# A nanobody interface with a DUF3263 domain-containing protein

The target, a DUF3263 domain-containing protein from Actinomycetes: MDALFNRWAPRDYLDIDAILASGRYTREQLLTIAAEHNPGFDRGMFAESLFYLRRIPDRDFTPYEVTTDAVAAMRLRFADWEQQLTN

The starting nanobody, numbered sequentially along its chain: EVQLVESGGGLVQPGGSLRLSCAASGFTFGDHFMSWVRQAPGKGLEWIGRISLREVPKYNPSLKSLVTISRDNSKNTLYLQMNSLRAEDTATYYCARMAVDGSPFGPAKMTHDYWGQGTTVTVSS

Predicted complex (target, then binder):
Amino acid sequence: MDALFNRWAPRDYLDIDAILASGRYTREQLLTIAAEHNPGFDRGMFAESLFYLRRIPDRDFTPYEVTTDAVAAMRLRFADWEQQLTN
Amino acid sequence: EVQLVESGGGLVQPGGSLRLSCAASGFTFGDHFMSWVRQAPGKGLEWIGRISLREVPKYNPSLKSLVTISRDNSKNTLYLQMNSLRAEDTATYYCARMAVDGSPFGPAKMTHDYWGQGTTVTVSS
């Protein structure tokens, strides 16, 4: 039996990180855009999603052909972002 | 097997305080939002509040001043502190595990996927 999974997917983090890497938006600009386009968006829940990344093992990123080093760097960027949202 | 076991219920006088506990096992407690829900005799379920992975609580606005939700992830335990209890707070209090579905930028769908058996609180002279 497959219950509703209560988790954010590895692909979501890769996509968000790629948007920031493009240099097109600041973190705050991206949050503003998310709030404008997604009526259910909540900054507190977003911070929870960034925290959850630490629970996703490196092996779950393997299907996306990213190196372990790239994932480690991404984790540091999202941890910094989560800390900013908490302060 | 997921188990949630509430304790700390009992008889308390009006104006009193009570702390309920919920012992969790069979899953990684720290990975889940957790919730408290109550049911007064003959009434429907009333959501009390939840607490996030980051220990950030959110409360039913009508109960916000009366309750405090906390968790101790090292002990796999969820807590509900209730103050200034009244007769209408007489209920069975349930601990529930929550599931969150969605994307970081999208709406978060939240459901209760496992429930404890409840602990009864009676507020009476």
């Amino acid at each position: 039996m497959d219950a509703l999974f209560n988790r954010w997917a590895p692909r979501d983090y890769l996509d968000i990180d790629a948007i920031l890497a493009s240099g097109r938006y600041t973190r705050e600009q991206l949050l503003t855009i998310a709030a404008e386009h997604n009526p259910g968006f909540d900054r507190g829940m977003f911070a929870e999603s960034l925290f959850y990344l630490r629970r996703i093992p490196d092996r779950d990123f393997t299907p996306y052909e990213v190196t372990t080093d790239a994932v480690a760097a991404m984790r540091l960027r999202f941890a910094d972002w989560e800390q900013q949202l908490t302060n | 097997e997921v188990q949630l076991v509430e304790s700390g219920g009992g008889l308390v006088q009006p104006g009193g305080s009570l702390r309920l506990s919920c012992a969790a096992s069979g899953f990684t407690f720290g990975d889940h939002f957790m919730s408290w829900v109550r049911q007064a005799p003959g009434k429907g379920l009333e959501w009390i509040g939840r607490i996030s992975l980051r220990e950030v609580p959110k409360y039913n606005p009508s109960l916000k001043s009366l309750v405090t939700i906390s968790r101790d992830n090292s002990k796999n335990t969820l807590y509900l502190q209730m103050n200034s209890l009244r007769a209408e707070d007489t209920a069975t209090y349930y601990c529930a595990r929550m599931a969150v579905d969605g994307s970081p930028f999208g709406p978060a769908k939240m459901t209760h996927d496992y429930w404890g058996q409840g602990t009864t609180v009676t507020v009476s002279s």

Nothing was measured in a laboratory; every structure and outcome was a computed prediction.

## The CDR2 and CDR3 loops

In round 1, Leu53→Phe and Arg54→Trp made predicted recognition far poorer than in the starting nanobody, the first working design. In CDR2, Leu53 had rested against target Phe51 and Tyr52, while Arg54 formed salt bridges with target Glu48 and Glu82. Two bulky rings may have crowded this patch, but the variant could not be placed reliably.

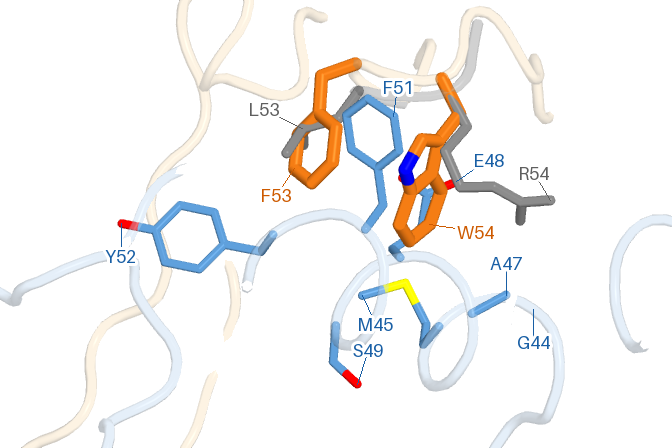
Leu53→Phe and Arg54→Trp overlaid on the earlier pose, with old side chains gray, new ones orange and target residues, including Glu48, Phe51 and Tyr52, blue. Only one of the repeated predictions is pictured each time, with dashes for its possible hydrogen bonds; some don't hold up in repeat predictions, and the text doesn't count them.

Swapping in Gly102→Val and Ser103→Phe in round 2 left a much weaker predicted binder. Both original CDR3 residues had only grazed target Trp8 and Asp12, and the variant had no dependable pose. Glycine permits backbone angles that valine disfavors, so a distorted loop was one possible cause.

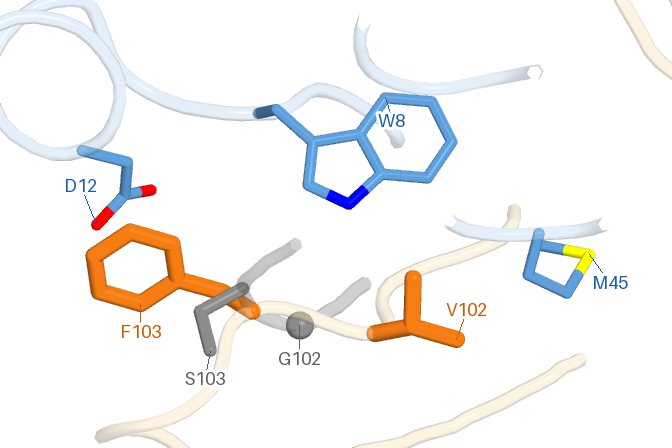
Gly102→Val and Ser103→Phe overlaid on the earlier pose, near target Trp8, Asp12 and Met45.

According to the model, Leu53→Asn with Asp101→Ile in round 3 greatly decreased binding. No convincing complex emerged. Binder Asp101 had lacked a steady partner, so suspicion fell on position 53, where a polar amide would poorly replace leucine against the target's aromatic rings.

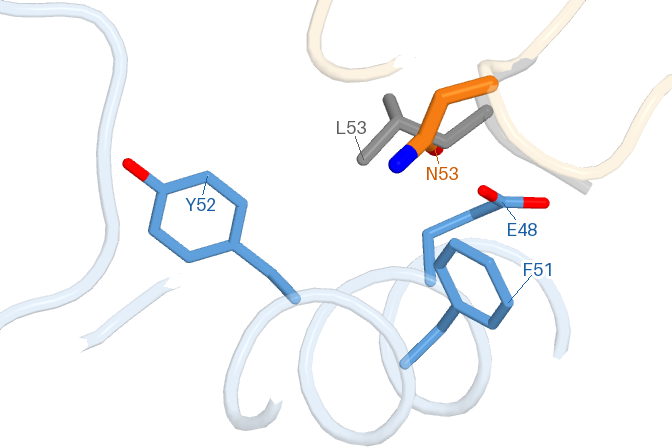
Leu53→Asn overlaid on the earlier pose, near target Glu48, Phe51 and Tyr52.

## The hydrophobic pocket and the Glu48 helix of the target

Following Phe105→Leu and Gly106→Gln in round 4, the nanobody was predicted to bind more strongly, and this became the working design. Leu105 kept phenylalanine's contacts with target Ile16, Leu30, Ala34 and Phe46, gave up Phe41 and added a backbone hydrogen bond to Asn38. Gln106 only brushed the surface, while binder Pro107 gained contact with target Asn38, and binder Ala108 with target Met45. The smaller leucine may have let the loop settle better in this hydrophobic pocket, although neither replacement was tested alone.

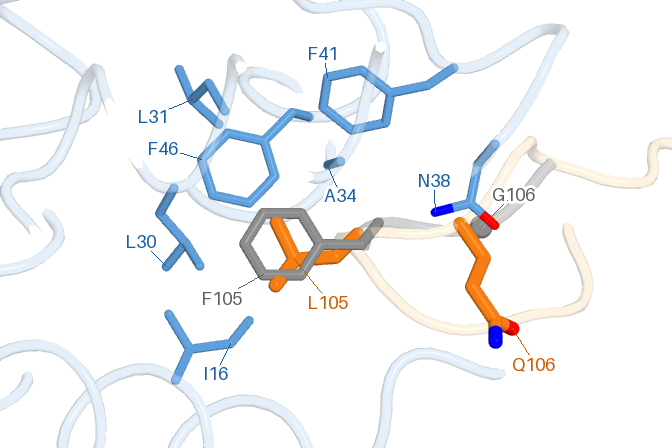
Phe105→Leu and Gly106→Gln with target Ile16, Leu30, Ala34, Asn38 and Phe46.

Round 5 paired Arg54→Thr with Arg97→Gln. Relative to the working design, predicted affinity was sharply lowered. The variant's position was uncertain, but threonine could not have reproduced the salt bridges of binder Arg54 and was probably too short to cover target Phe51. Binder Arg97 had scarcely met target Phe5, though it may have supported the base of CDR3.

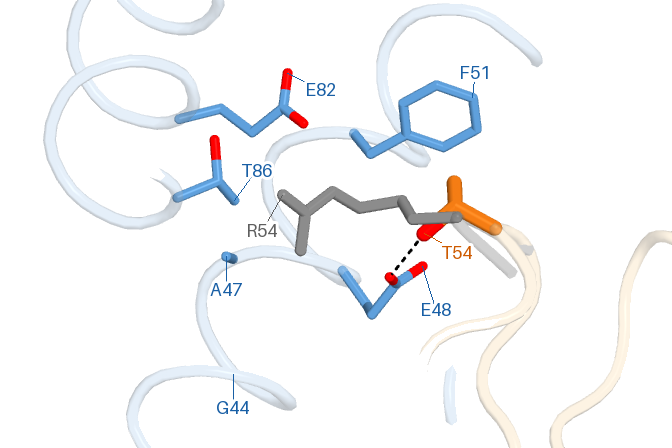
Arg54→Thr with target Glu48, Phe51, Glu82 and Thr86.

The Pro104→Leu and Leu105→Phe variant of round 6 was expected to bind far less tightly than the working design. Leu104 retained proline's target partners, Trp8, Asp12, Ile16, Phe46 and Ser49, and added Tyr13. Phe105 regained target Phe41, and binder Met110 reached target Met45, but the contacts that Pro107 and Ala108 had gained in round 4 disappeared. These exchanges hardly explained so large a drop; losing proline's rigidity may have mattered more.

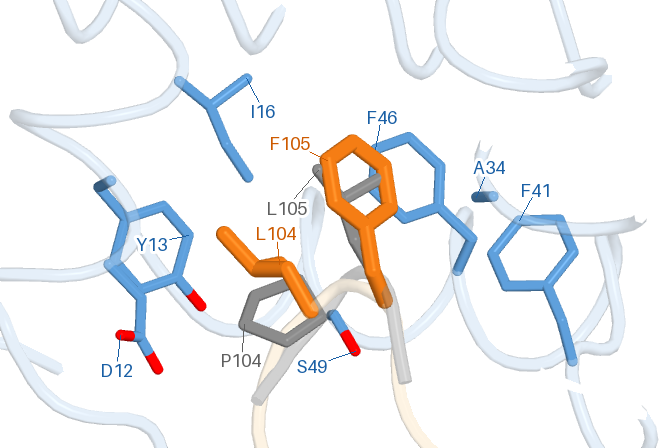
Pro104→Leu and Leu105→Phe with target Tyr13, Ile16, Phe41 and Phe46.

In round 7's Val100→His and Pro104→Thr variant, modelled recognition was much poorer. Val100 had leaned on target Trp8, as had Pro104, and no trustworthy pose remained. Threonine plausibly loosened the loop while bringing a hydroxyl into largely nonpolar surroundings.

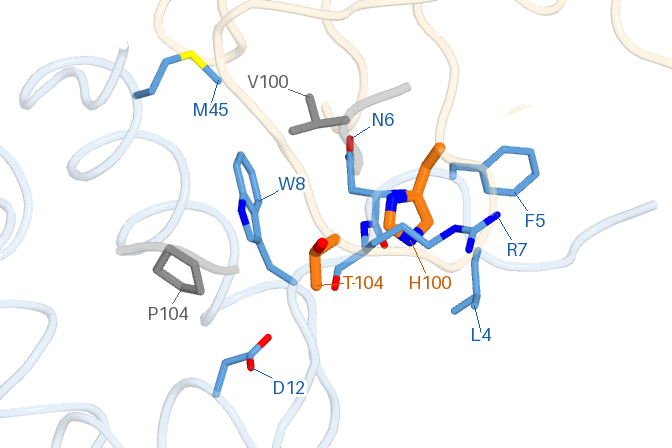
Val100→His and Pro104→Thr overlaid on the earlier pose, near target Asn6, Arg7, Trp8 and Asp12.

Swapping in Arg54→Met and Pro107→Gln in round 8 left a roughly equal predicted binder, and neither replacement was kept. Met54 lost the salt bridges and a hydrogen bond to target Thr86, yet preserved the backbone hydrogen bond to target Glu48 and the packing against Glu48 and Phe51. Gln107 held target Gly40 but released Asn38. A long, flexible side chain at binder position 54 therefore seemed more important than its charge.

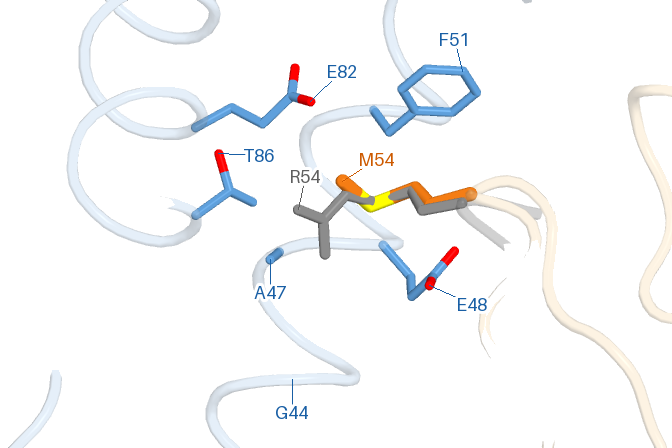
Arg54→Met with target Glu48, Phe51, Glu82 and Thr86.

In the model of round 9, Phe33→Asn with Pro104→Ile severely decreased binding. Phe33, in CDR1, had covered target Met45 and Glu48, a surface that the smaller, polar asparagine would struggle to span. With no reliable pose, the two effects could not be separated, though losing Pro104 had again accompanied a large decline.

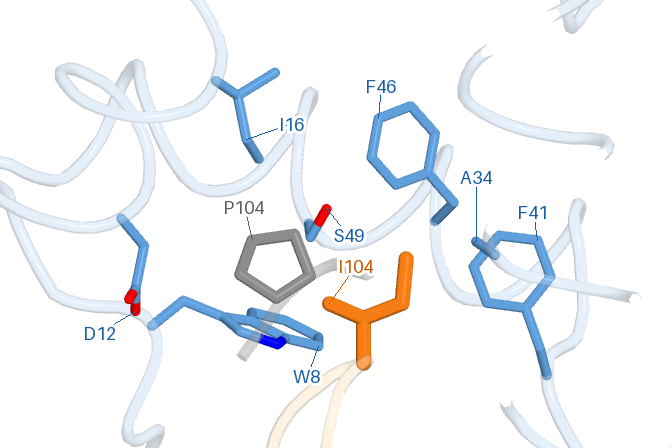
Pro104→Ile overlaid on the earlier pose, near target Trp8, Ile16 and Phe46.

## CDR1 and the flanks of the interface

Following Asp31→Trp and Val100→His in round 10, the nanobody was predicted to bind about as strongly as before, and the working design stood. Trp31 traded a salt bridge with target Arg55 for broader packing across the target's Phe51, Tyr52, Arg54 and Arg55. His100 still lay against target Trp8, while binder Ala108 lost target Met45. Histidine's acceptance here suggested that Pro104→Thr had been the larger problem in round 7.

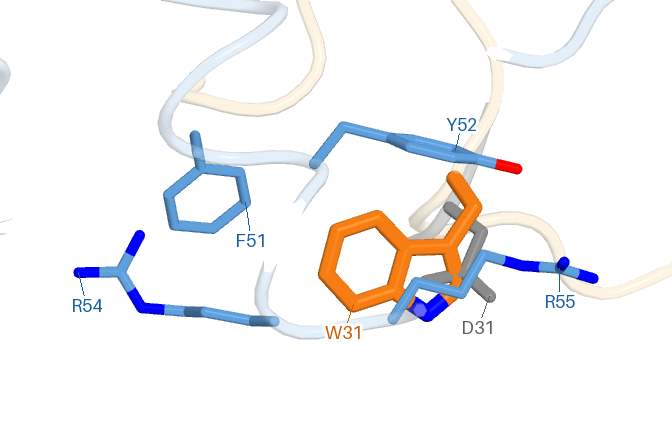
Asp31→Trp with target Phe51, Tyr52, Arg54 and Arg55.

Round 11 combined Arg50→Ala and Pro107→Asp. Computed affinity fell far below that of the working design. The nanobody shifted: Asp107 kept none of proline's hold on target Asn38 and Gly40, and binder Ala50 and Phe33 met target Phe5. Binder Leu53 lost target Tyr52 and its hydrogen bond to Glu48. Arg50 had only skimmed target Met45, so any role it played was probably indirect.

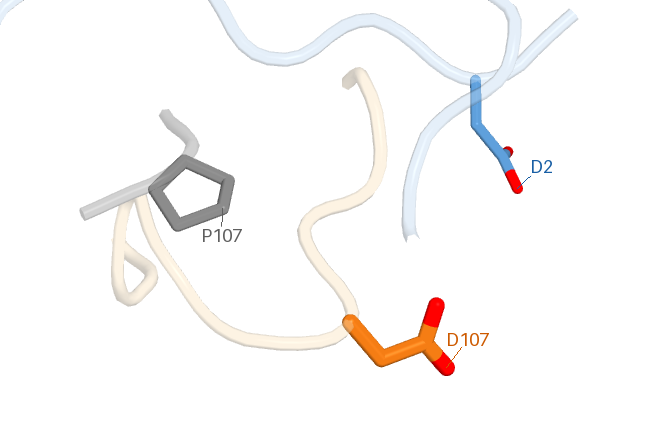
Pro107→Asp with target Asp2, the old binder overlaid on the new pose.

## The target's aromatic patch and the sides of CDR3

The Leu53→Lys and Ser103→Arg variant of round 12 was expected to bind much less tightly, and the model found no settled placement for it. Ser103 had made only glancing contact. Lysine would have brought a charge to where leucine lay against target Phe51 and Tyr52, probably a costly site at which to shed water.

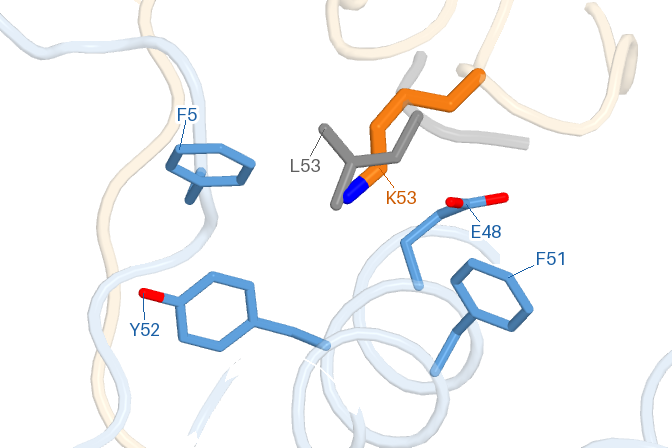
Leu53→Lys with target Phe5, Glu48, Phe51 and Tyr52.

With Leu53→Trp and Asp101→Trp in round 13, predicted recognition was far poorer. Asp101 had lightly touched target Arg7, and neither tryptophan could be positioned with confidence. Together with round 1, this suggested that hydrophobicity alone was insufficient at binder position 53, and that leucine's size and shape also counted.

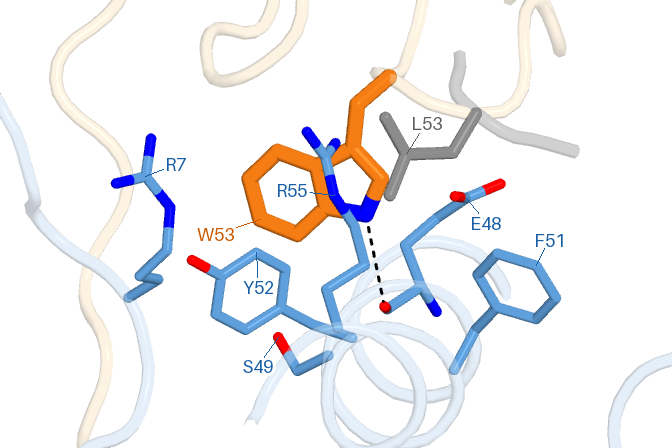
Leu53→Trp with target Glu48, Phe51, Tyr52 and Arg55.

Introducing Asp101→Glu and Ala108→Phe in round 14 left a weaker predicted binder. Glu101 now packed against target Arg7, Phe108 kept alanine's contact with target Met45, and binder Gly102 gained a backbone hydrogen bond to target Trp8. The contacts did not explain the decline, and the round 4 design stayed in place.

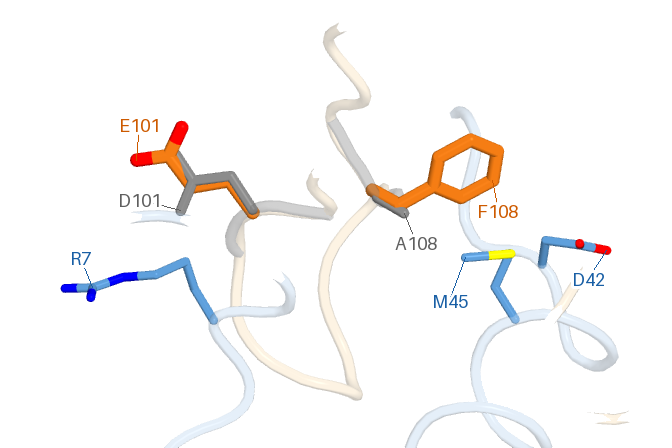
Asp101→Glu and Ala108→Phe with target Arg7, Asp42 and Met45.

## Around target Arg55 and Asp12

According to the model, Asp31→Asn with Val56→Ile in round 15 increased binding, and both entered the working design. Asn31 exchanged the salt bridge with target Arg55 for a hydrogen bond, and added packing against target Tyr52 and a backbone hydrogen bond to target Asn6. Ile56, like valine, hardly reached target Glu48. The neutral amide may have suited this partly aromatic surface better than a carboxylate, although a contribution from Ile56 could not be excluded.

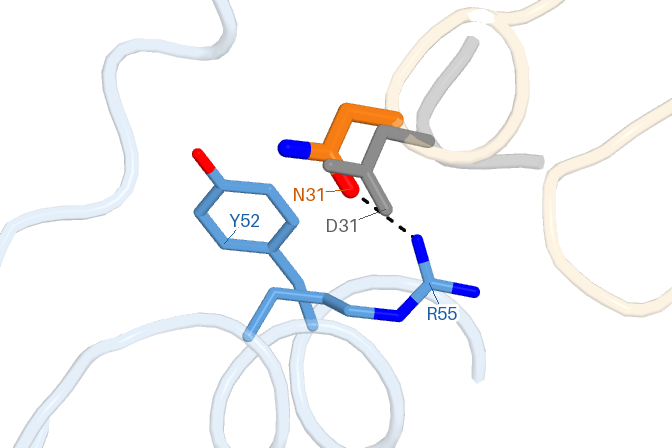
Asp31→Asn with target Tyr52 and Arg55.

Following Ser103→Arg and Gln106→Gly in round 16, the nanobody was predicted to bind more strongly, and both were carried forward. Arg103 formed a salt bridge with target Asp12, which the short serine had only grazed, while Gly106 remained marginal. Binder Ala108 gained a hydrogen bond between its backbone and that of target Gly40, and binder Met110 met target Met45. Packing of binder Asp101 against target Arg7, and of Pro107 against target Phe41, was lost. The charge pair plausibly helped, perhaps along with glycine's flexibility, and the result pointed to Lys53 as the likelier liability in round 12.

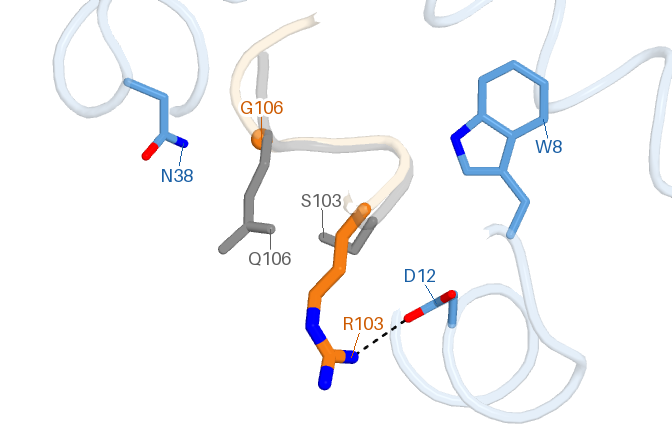
Ser103→Arg and Gln106→Gly with target Trp8, Asp12 and Asn38.

## The leucines of CDR3 and CDR2

Round 17 brought Leu105→Lys and Pro107→Val. Against the working design, predicted affinity was greatly lowered, and no credible pose was obtained. Lysine would have had to bury a charge among target Ile16, Leu30, Ala34 and Phe46. Valine may also have altered the turn that Pro107 made against target Asn38 and Gly40.

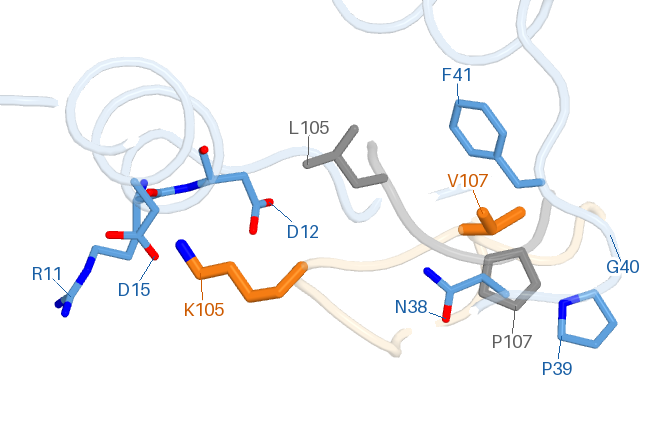
Leu105→Lys and Pro107→Val overlaid on the earlier pose, near target Asp12, Asn38, Gly40 and Phe41.

The Arg50→Ser and Leu53→Asn variant of round 18 was expected to bind far less tightly, and its placement was unresolved. Arg50 had made little direct contact, whereas Leu53 had covered target Phe51 and Tyr52. The parallel with round 3 implicated the loss of that nonpolar packing, although position 53 was never changed alone.

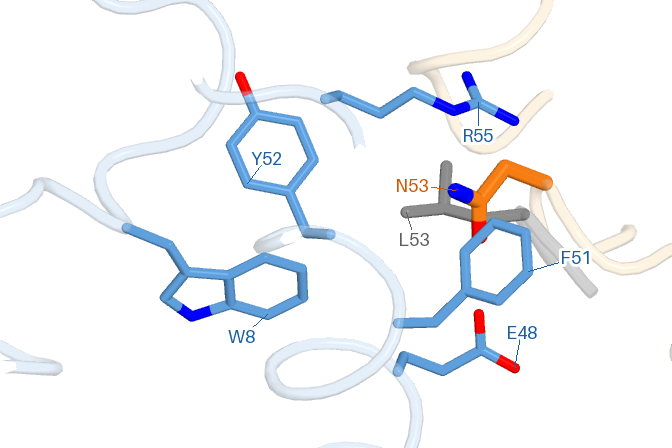
Leu53→Asn overlaid on the earlier pose, near target Glu48, Phe51 and Tyr52.

## The whole interface

The round 16 design was the best overall, with predicted binding far better than at the start. It carried Asp31→Asn, Val56→Ile, Ser103→Arg and Phe105→Leu, position 106 having returned to glycine.

Its sequence: EVQLVESGGGLVQPGGSLRLSCAASGFTFGNHFMSWVRQAPGKGLEWIGRISLREIPKYNPSLKSLVTISRDNSKNTLYLQMNSLRAEDTATYYCARMAVDGRPLGPAKMTHDYWGQGTTVTVSS

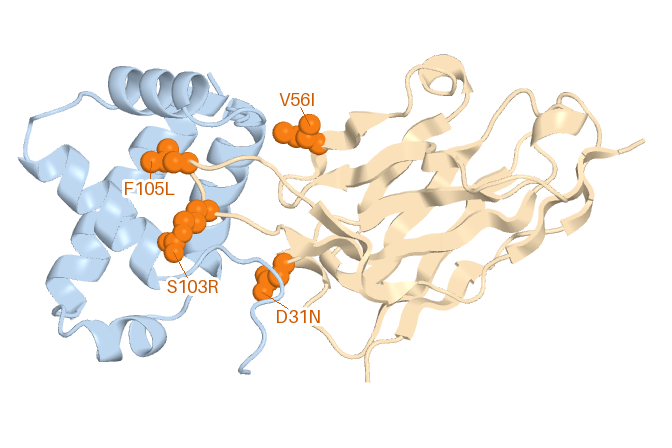
The final complex, with the target pale blue, the binder pale orange and side chains that differ from the start as orange spheres.

In CDR3, the predictions favored a compact nonpolar tip: rigid Pro104 against target Trp8, Ile16 and Phe46, and Leu105 in the adjoining hydrophobic pocket. Around it, they favored a long, positive side chain at 103 to reach target Asp12, with small residues at 102 and 108. Valine or histidine at 100 served against target Trp8, and proline or glutamine at 107 against target Gly40.

Along the target's Glu48 helix, they favored binder Leu53 against Phe51 and Tyr52, binder Phe33 over Met45, and a long, flexible residue such as arginine or methionine at binder position 54. Binder Ser52, never varied, hydrogen-bonded to target Glu48, and the best design offered target Arg55 a neutral amide from position 31.

The predictions disfavored variants that replaced Pro104, put polar, charged or aromatic residues at 53, introduced lysine at 105 or aspartate at 107, or shortened Arg50. Because replacements always came in pairs, these preferences remained inferences, firmest at positions 53 and 104, where different pairings pointed the same way.